Client: The target is a DinB-like domain-containing protein from Paenibacillaceae: MSDPFIFNLMGTARQNIAKLMDNVAVEQRAIVPQGFNNNLHWQIGHIVTVAERLTYSLRGEPSQLPGEYMLFFNTGTKPADWTSEPPAWEDILAVMESQLIRIRDVFGERLDEGLANHNNFAGAKTFRNLLELNVAHENSHVGMINAMIRVLKQS

The starting binder is a nanobody: QVQLVESGGSLVQPGGSLRLSCAASGRITDEMLIGWFRQAPGKEREFVAAILWLIGFTNYADSAKGRFTLSRDNTKNTVYLQMNSLKPDDTAVYYCAAKNDMLVSREDKDYEYWGQGTQVTVSS

Co-folded model of the target and the binder:
Amino acid sequence: MSDPFIFNLMGTARQNIAKLMDNVAVEQRAIVPQGFNNNLHWQIGHIVTVAERLTYSLRGEPSQLPGEYMLFFNTGTKPADWTSEPPAWEDILAVMESQLIRIRDVFGERLDEGLANHNNFAGAKTFRNLLELNVAHENSHVGMINAMIRVLKQS
Amino acid sequence: QVQLVESGGSLVQPGGSLRLSCAASGRITDEMLIGWFRQAPGKEREFVAAILWLIGFTNYADSAKGRFTLSRDNTKNTVYLQMNSLKPDDTAVYYCAAKNDMLVSREDKDYEYWGQGTQVTVSS
């Protein structure tokens, strides 16, 4: 089935993350690389958490992620502040896949539909605008993940 | 956590230009939203402009579009508000505001960190 271009961009980012994570040893997931304040476990959790906020919460709809995702992975959190075990790595990877499918299913035919509330920082007016903001955010994190993996390989 | 320090407010003539600065320090994240509000005497504090630190995305209140430009200097953790074609209605205390969260609204209650303000006066 033909996807709108925006979903190709989102899918590419998620595929790149999955490919990068294939090269990460289990013991490296929780290491905070020198020069960073977070780890790869946080990065994958953060990506799905912000995507959920952009596509559901900004529109006033309930999140479909477990509530602890916000506790561990929201903007401004970091692994050094965690007091318990975060959601499991494999669960987050499964969410990365299932979340994208859900976003396509719910919003794929509604991309140009107007948002009820335009009072948001970005001035987003349509569902497409929310997904565009998410693409920019996810790809910035793909770049950070690439850098983190390079640092981890040097040690 | 985050400290914000404004500077650059002064008295200018209508049609003039002014550049405000906001230096940020402390626990600054790549996903910080930082920007400007203003409060004229007897009025509510209102959104002017903000920038998302990570991707450099900016947005402006209608009153600022076309006249004001928000920019950043990553090396100094500073944002700038270049204000051109100033009008008497732009007279206000300008506040720098921030939150480590890209998903806030344009309402002042959603912002966590505030500077002390800098006065801009546009007089005939």

How does it sit?

Consultant: Every structure and outcome here comes from computation, with no affinity measured. Numbering runs sequentially along each chain, without an antibody scheme.

In CDR1, E31 hydrogen-bonds to target H46, T75, H137 and H141. CDR2 lies against target A136, S140 and M144 and the loop carrying F121 and A122. In CDR3, D101 forms a salt bridge with target R53, M102 and L103 rest on target L54 and nearby helix residues, and V104 pairs its backbone with that of target F121.

Client: What does I28T do? I28, in CDR1, has no lasting contact with the target.

Consultant: It outperforms the starting design in silico and becomes the baseline. T28 makes no lasting contact either, so the interface offers no explanation.

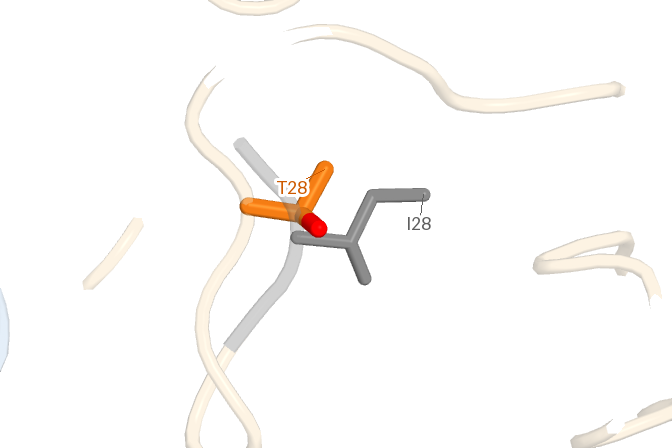
I28T, with no target residue near enough to draw; close-ups show the old side chain in gray, the new one in orange and target residues in blue. The close-ups each come from a single predicted structure, whose polar contacts are dashed; a bond that most other predictions lack is treated as absent in the text.

Client: And V104I, at the CDR3 residue whose backbone bonds to target F121?

Consultant: The modelled interface deteriorates, so V104 stays. Isoleucine keeps that bond, but binder N59 loses its hydrogen bond to the backbone of target A122. The extra bulk may shift how the binder meets this loop.

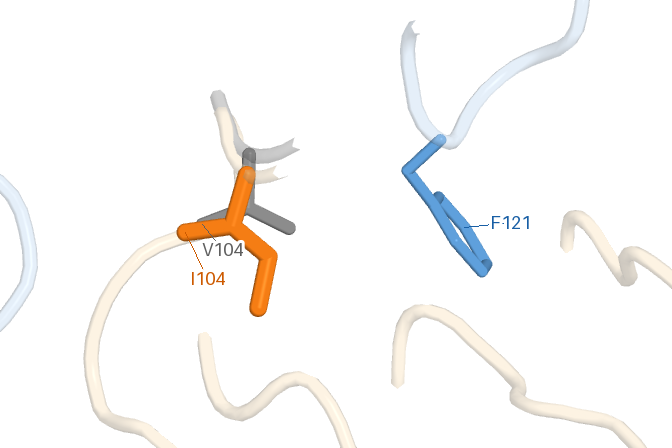
V104I beside target F121.

Client: Suppose that substitution comes with another, as D101W/V104I. D101 holds the salt bridge to target R53.

Consultant: Computed binding goes down sharply. W101 lies against target V50 and L54, and I104 against target N120 and F121, but the salt bridge and the backbone pairing are gone. Binder L33, A50 and N59 also lose contacts with target F121. V104I alone costs less, suggesting that replacing the aspartate adds to the damage.

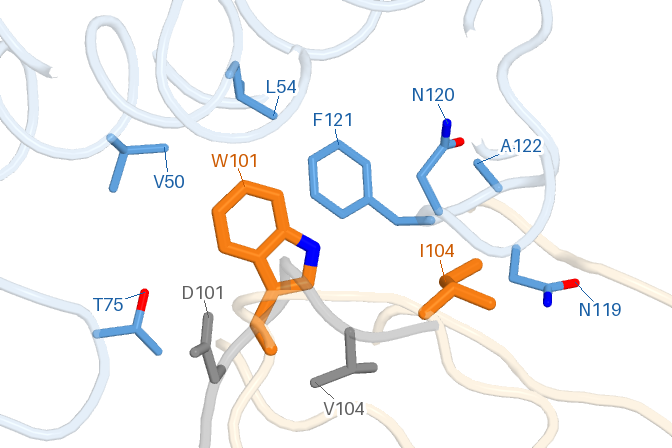
D101W/V104I with target V50, L54, T75 and N119 through A122.

Client: What about N100H? This CDR3 asparagine only grazes target T75 and G76.

Consultant: The calculation sees little difference, and the baseline stands. H100 gains a backbone hydrogen bond to target T75 and leans on G76, while binder E31 loses its bond to T75. The gain and loss may cancel.

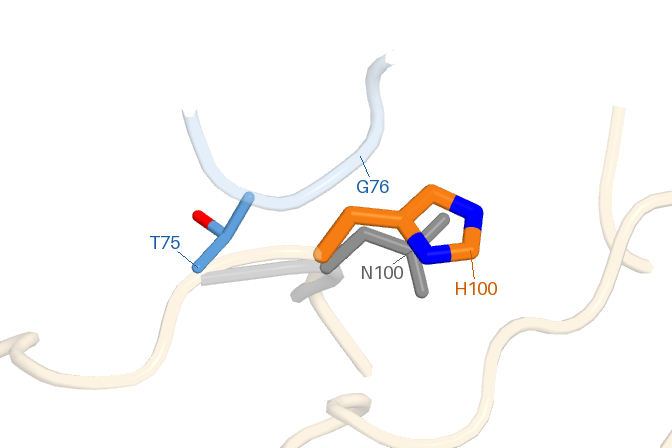
N100H near target T75 and G76.

Client: How does D101H fare, with histidine replacing the partner of target R53?

Consultant: It is strongly disfavored by the calculation, which cannot place the binder reliably. Histidine is bulkier and lacks the negative charge that complements arginine. As this is the only substitution, it points directly to the aspartate's importance.

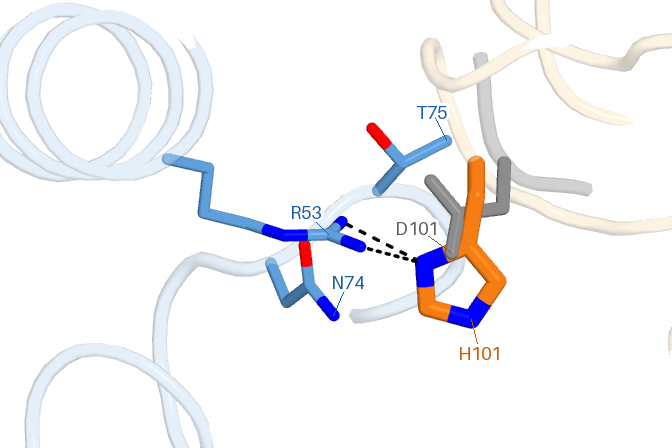
D101H with target R53, N74 and T75.

Client: Consider E31Y/L103W. E31 bonds to target T75 and the histidines H46, H137 and H141, while L103 lies against target R53, L54 and L58.

Consultant: This mutant is far less likely to bind, by the model, and no trustworthy pose emerges. Both substitutions put large rings into occupied sites, and one removes a carboxylate. Either could be responsible.

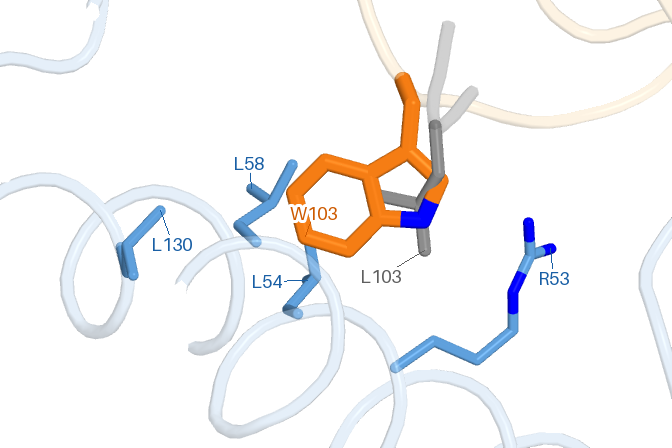
L103W, overlaid on the earlier design's pose, with target R53, L54, L58 and L130.

Client: What if that same leucine gets smaller, with L103V?

Consultant: It underperforms in silico, so leucine is kept. V103 touches target L58 but no longer R53 or L54. Binder F57 picks up target L133, while binder A50 and N59 lose their hold on target F121. Valine is probably too short to span this patch of helix.

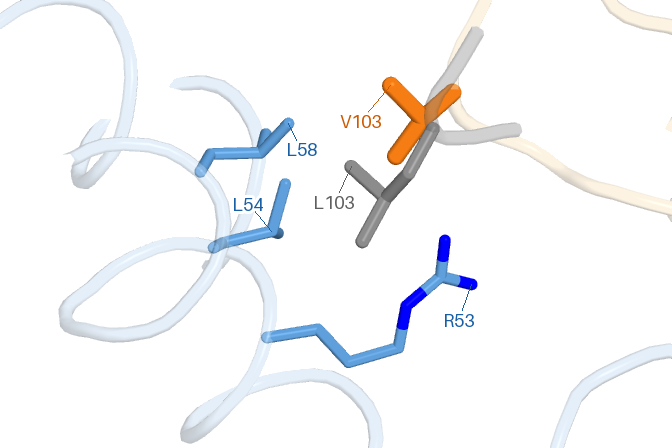
L103V against target R53, L54 and L58.

Client: And R27N? In the baseline, this CDR1 arginine sits near the like-charged target K78 and forms a salt bridge with target D81.

Consultant: Computed binding stays about level, and the substitution is not kept. N27 has no persistent contact, and binder L103 slips off target L58. Removing a repulsion and an attraction together may leave little net effect.

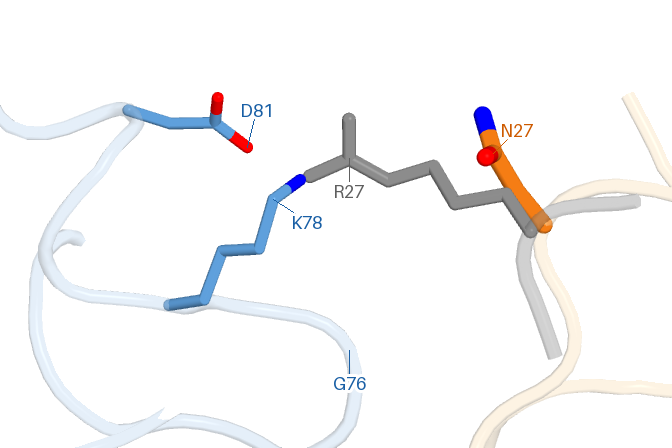
R27N near target G76, K78 and D81.

Client: Take M102W/R106V/E107D, all in CDR3. M102 contacts target L54, L133 and H137, R106 brushes target N119 through F121, and E107 hydrogen-bonds to N119.

Consultant: The modelled interface improves, making this the baseline. W102 lies against target V50, T75, F121 and H137. V106 pairs its backbone with target N119 and touches F121, and D107 keeps the bond to N119.

Elsewhere, binder F57 reaches target L133, N59 rests on target A122, and the N100 backbone bonds to target T75. Binder E31 loses its bond to T75, and binder L33 and A50 leave F121. The broad indole may fill the space between the target's helices and loops while the new backbone bond steadies CDR3, but no one substitution can take the credit.

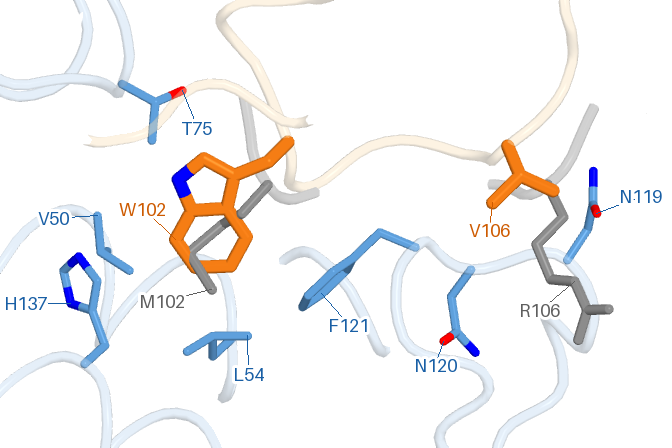
M102W and R106V among target V50, L54, T75, N119, N120, F121 and H137.

Client: What happens with E31D/D101F/D107E? E31 bonds to the target histidines, D101 to target R53 and now T75, and D107 to target N119.

Consultant: The calculation disfavors it heavily. D31 still bonds to target H46 and H137 but misses H141. F101 scarcely meets R53, and E107 has no stable contact. Binder L33 and A50 regain target F121, evidently without compensating. The lost salt bridge is a likely cause, given D101H, though the shorter acid at 31 may contribute.

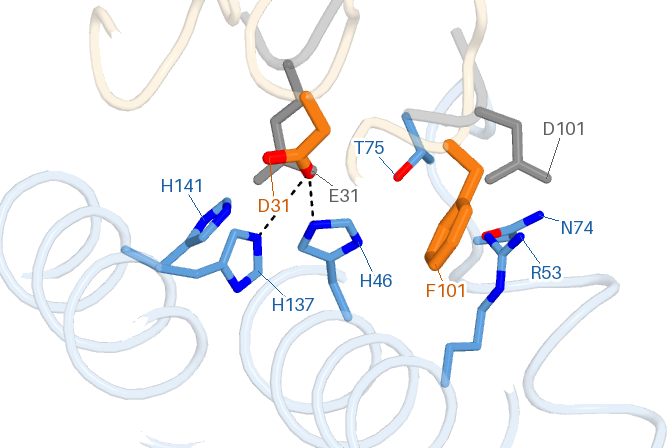
E31D and D101F with target H46, R53, N74, T75, H137 and H141.

Client: And V106L? The valine pairs its backbone with target N119 and touches F121.

Consultant: It is a tie in silico, so valine remains. L106 rests on target N120 and F121, but the backbone bonds from binder 106 and V104 disappear, as does the contact of binder F57 with target L133. The contacts alone do not explain why this costs so little.

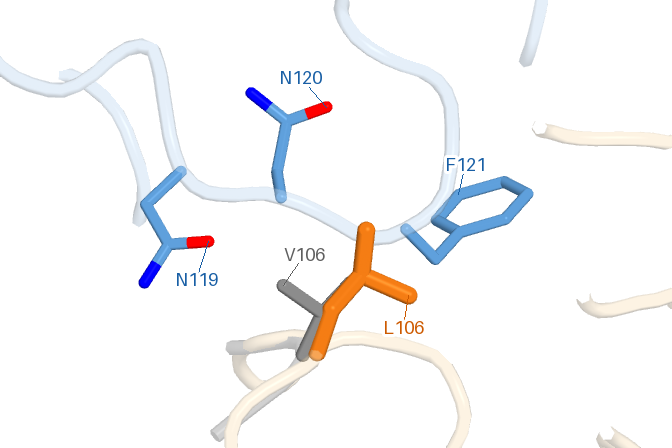
V106L beside target N119, N120 and F121.

Client: How about K99A/L103I? K99, in CDR3, has no regular target partner, and L103 now touches target V50, R53, L54 and F121.

Consultant: Computed binding goes up, and both substitutions enter the baseline. A99 also stays off the target. I103 lies against target V50, R53, L54, L58 and T75, and its backbone hydrogen-bonds to R53. Binder N100 loses target T75 and G76, and V106 loses target F121. Isoleucine may fit the helix better, or removing the lysine may help CDR3 settle; this mutant cannot tell us which.

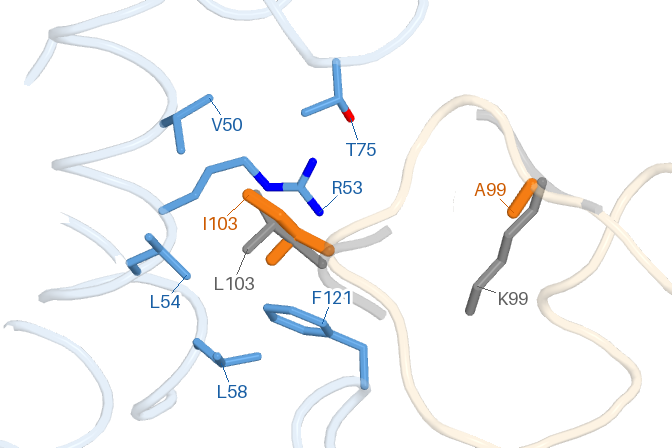
K99A/L103I with target V50, R53, L54, L58, T75 and F121.

Client: What does D101S/I103Q do? Both original residues engage target R53, and I103 also covers the hydrophobic surface beside it.

Consultant: The modelled interface deteriorates badly. S101 and Q103 each hydrogen-bond to R53, but the salt bridge is gone, along with the contacts from 103 to target V50, L54, L58 and T75. Neutral hydrogen bonds seem a poor exchange for charge pairing and hydrophobic burial together.

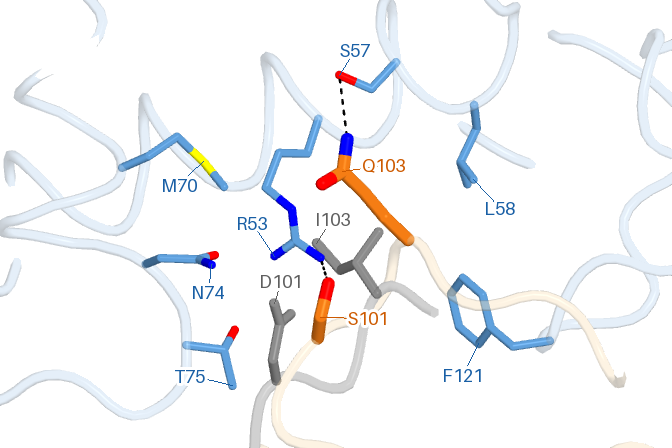
D101S/I103Q with target R53, S57, L58, M70, N74, T75 and F121.

Client: And F57V/Y111F? F57, in CDR2, lies against target A122 and L133, while Y111, in CDR3, makes no consistent contact.

Consultant: The pair is favored by the calculation and is carried forward. V57 keeps both contacts, and F111 remains off the target. Binder L33 and V106 regain target F121, and binder N59 bonds to the backbone of target N120. A smaller residue at 57 may let that loop nestle closer, although an indirect effect of Y111F is also possible.

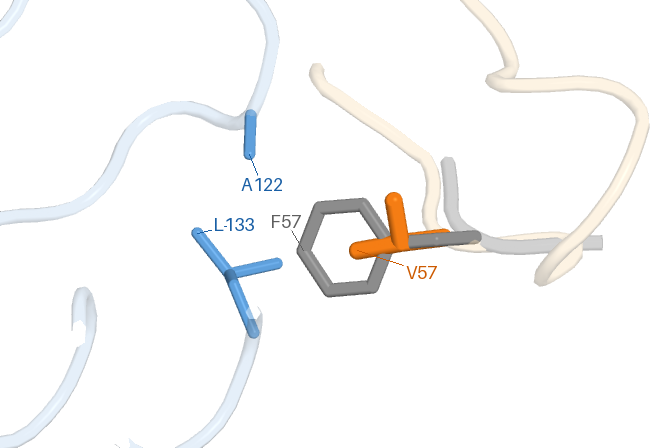
F57V next to target A122 and L133.

Client: What about I103L, restoring leucine against target V50, R53, L54, L58 and T75?

Consultant: Computed binding barely moves, and isoleucine stays. L103 keeps the helix contacts and the backbone bond to R53, trading target T75 for F121, while binder D101 gains a bond to target N74. Either isomer appears to suit the site, which hints that K99A mattered in the earlier pair.

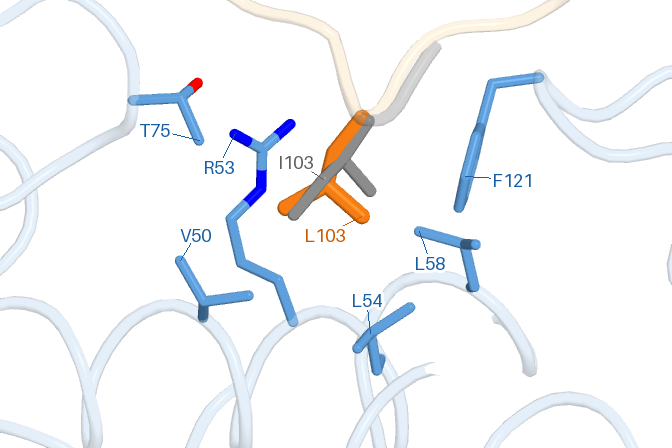
I103L with target V50, R53, L54, L58, T75 and F121.

Client: And N100E, where the asparagine again just skims target T75 and G76?

Consultant: By the model, it is about as likely to bind, so the baseline is unchanged. E100 makes the same glancing contact, while binder R27 touches target K78 and forms a salt bridge with D81. Together with N100H, this suggests a tolerant position at the edge of the interface.

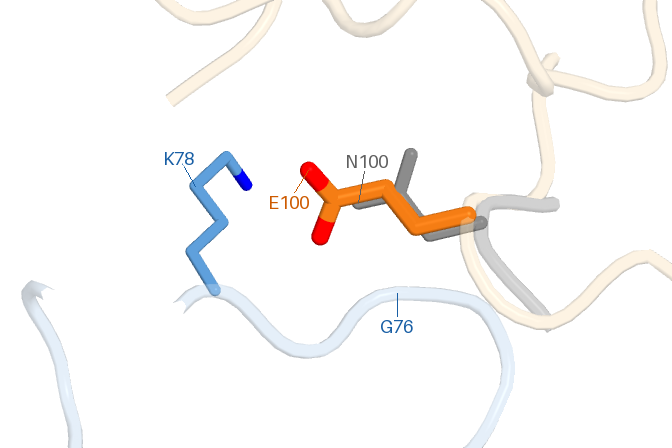
N100E near target G76 and K78.

Client: What does E31Y do by itself? The glutamate bonds to target H46, H137 and H141.

Consultant: It underperforms drastically in silico, with no dependable pose, so E31 is retained. A slender carboxylate can accept hydrogen bonds from clustered histidines in a way that a bulky, neutral tyrosine probably cannot. This substitution could account for the result with E31Y/L103W, leaving tryptophan at 103 unresolved.

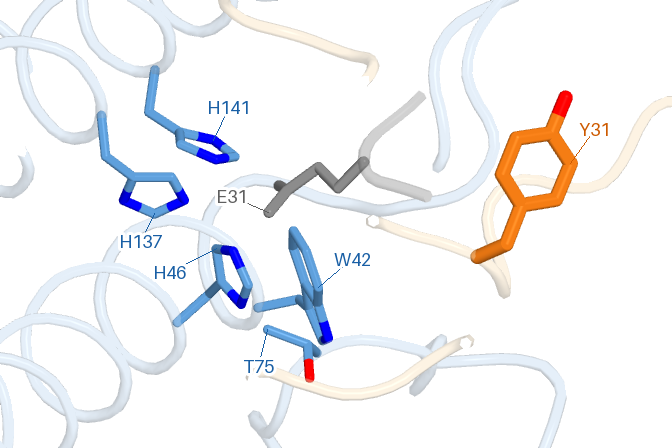
E31Y, overlaid on the earlier design's pose, with target W42, H46, T75, H137 and H141.

Client: Which design comes out best overall?

Consultant: The one carrying I28T/F57V/K99A/M102W/L103I/R106V/E107D/Y111F. It is strongly favored over the starting design by the calculation, and its interface is predicted with confidence.

Its sequence is: QVQLVESGGSLVQPGGSLRLSCAASGRTTDEMLIGWFRQAPGKEREFVAAILWLIGVTNYADSAKGRFTLSRDNTKNTVYLQMNSLKPDDTAVYYCAAANDWIVSVDDKDFEYWGQGTQVTVSS

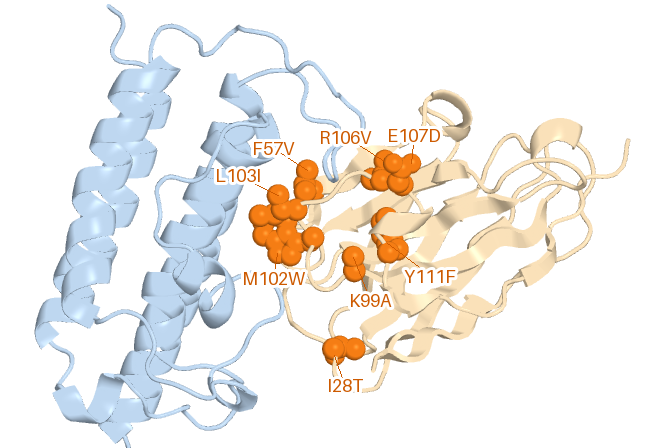
The final complex, with the target in pale blue, the binder in pale orange and side chains that differ from the start as orange spheres.

Client: So what does this target want from a binder?

Consultant: The predictions favor two acidic anchors: glutamate at binder 31, reaching target H46, H137 and H141, and aspartate at binder 101, paired with target R53. Beside them, they favor leucine or isoleucine at 103, covering target V50, L54 and L58. Tryptophan at 102, between target V50, T75, F121 and H137, belongs to a favored combination, though its own share is unknown.

Along the target loop from N119 to A122, the best design uses backbone hydrogen bonds from binder V104 and V106, with N59 also bonding to the loop's backbone. Valine is preferred to isoleucine at 104, while 106 accepts either valine or leucine. In CDR2, binder L54, I55 and V57 supply aliphatic contacts to target S140, M144, A136, A122 and L133. Binder positions 27 and 100 look tolerant.

The predictions argue against tyrosine at 31, losing the negative charge at 101, and shortening 103 to valine. A polar residue at 103 is suspect too, though it appears only alongside the loss of D101.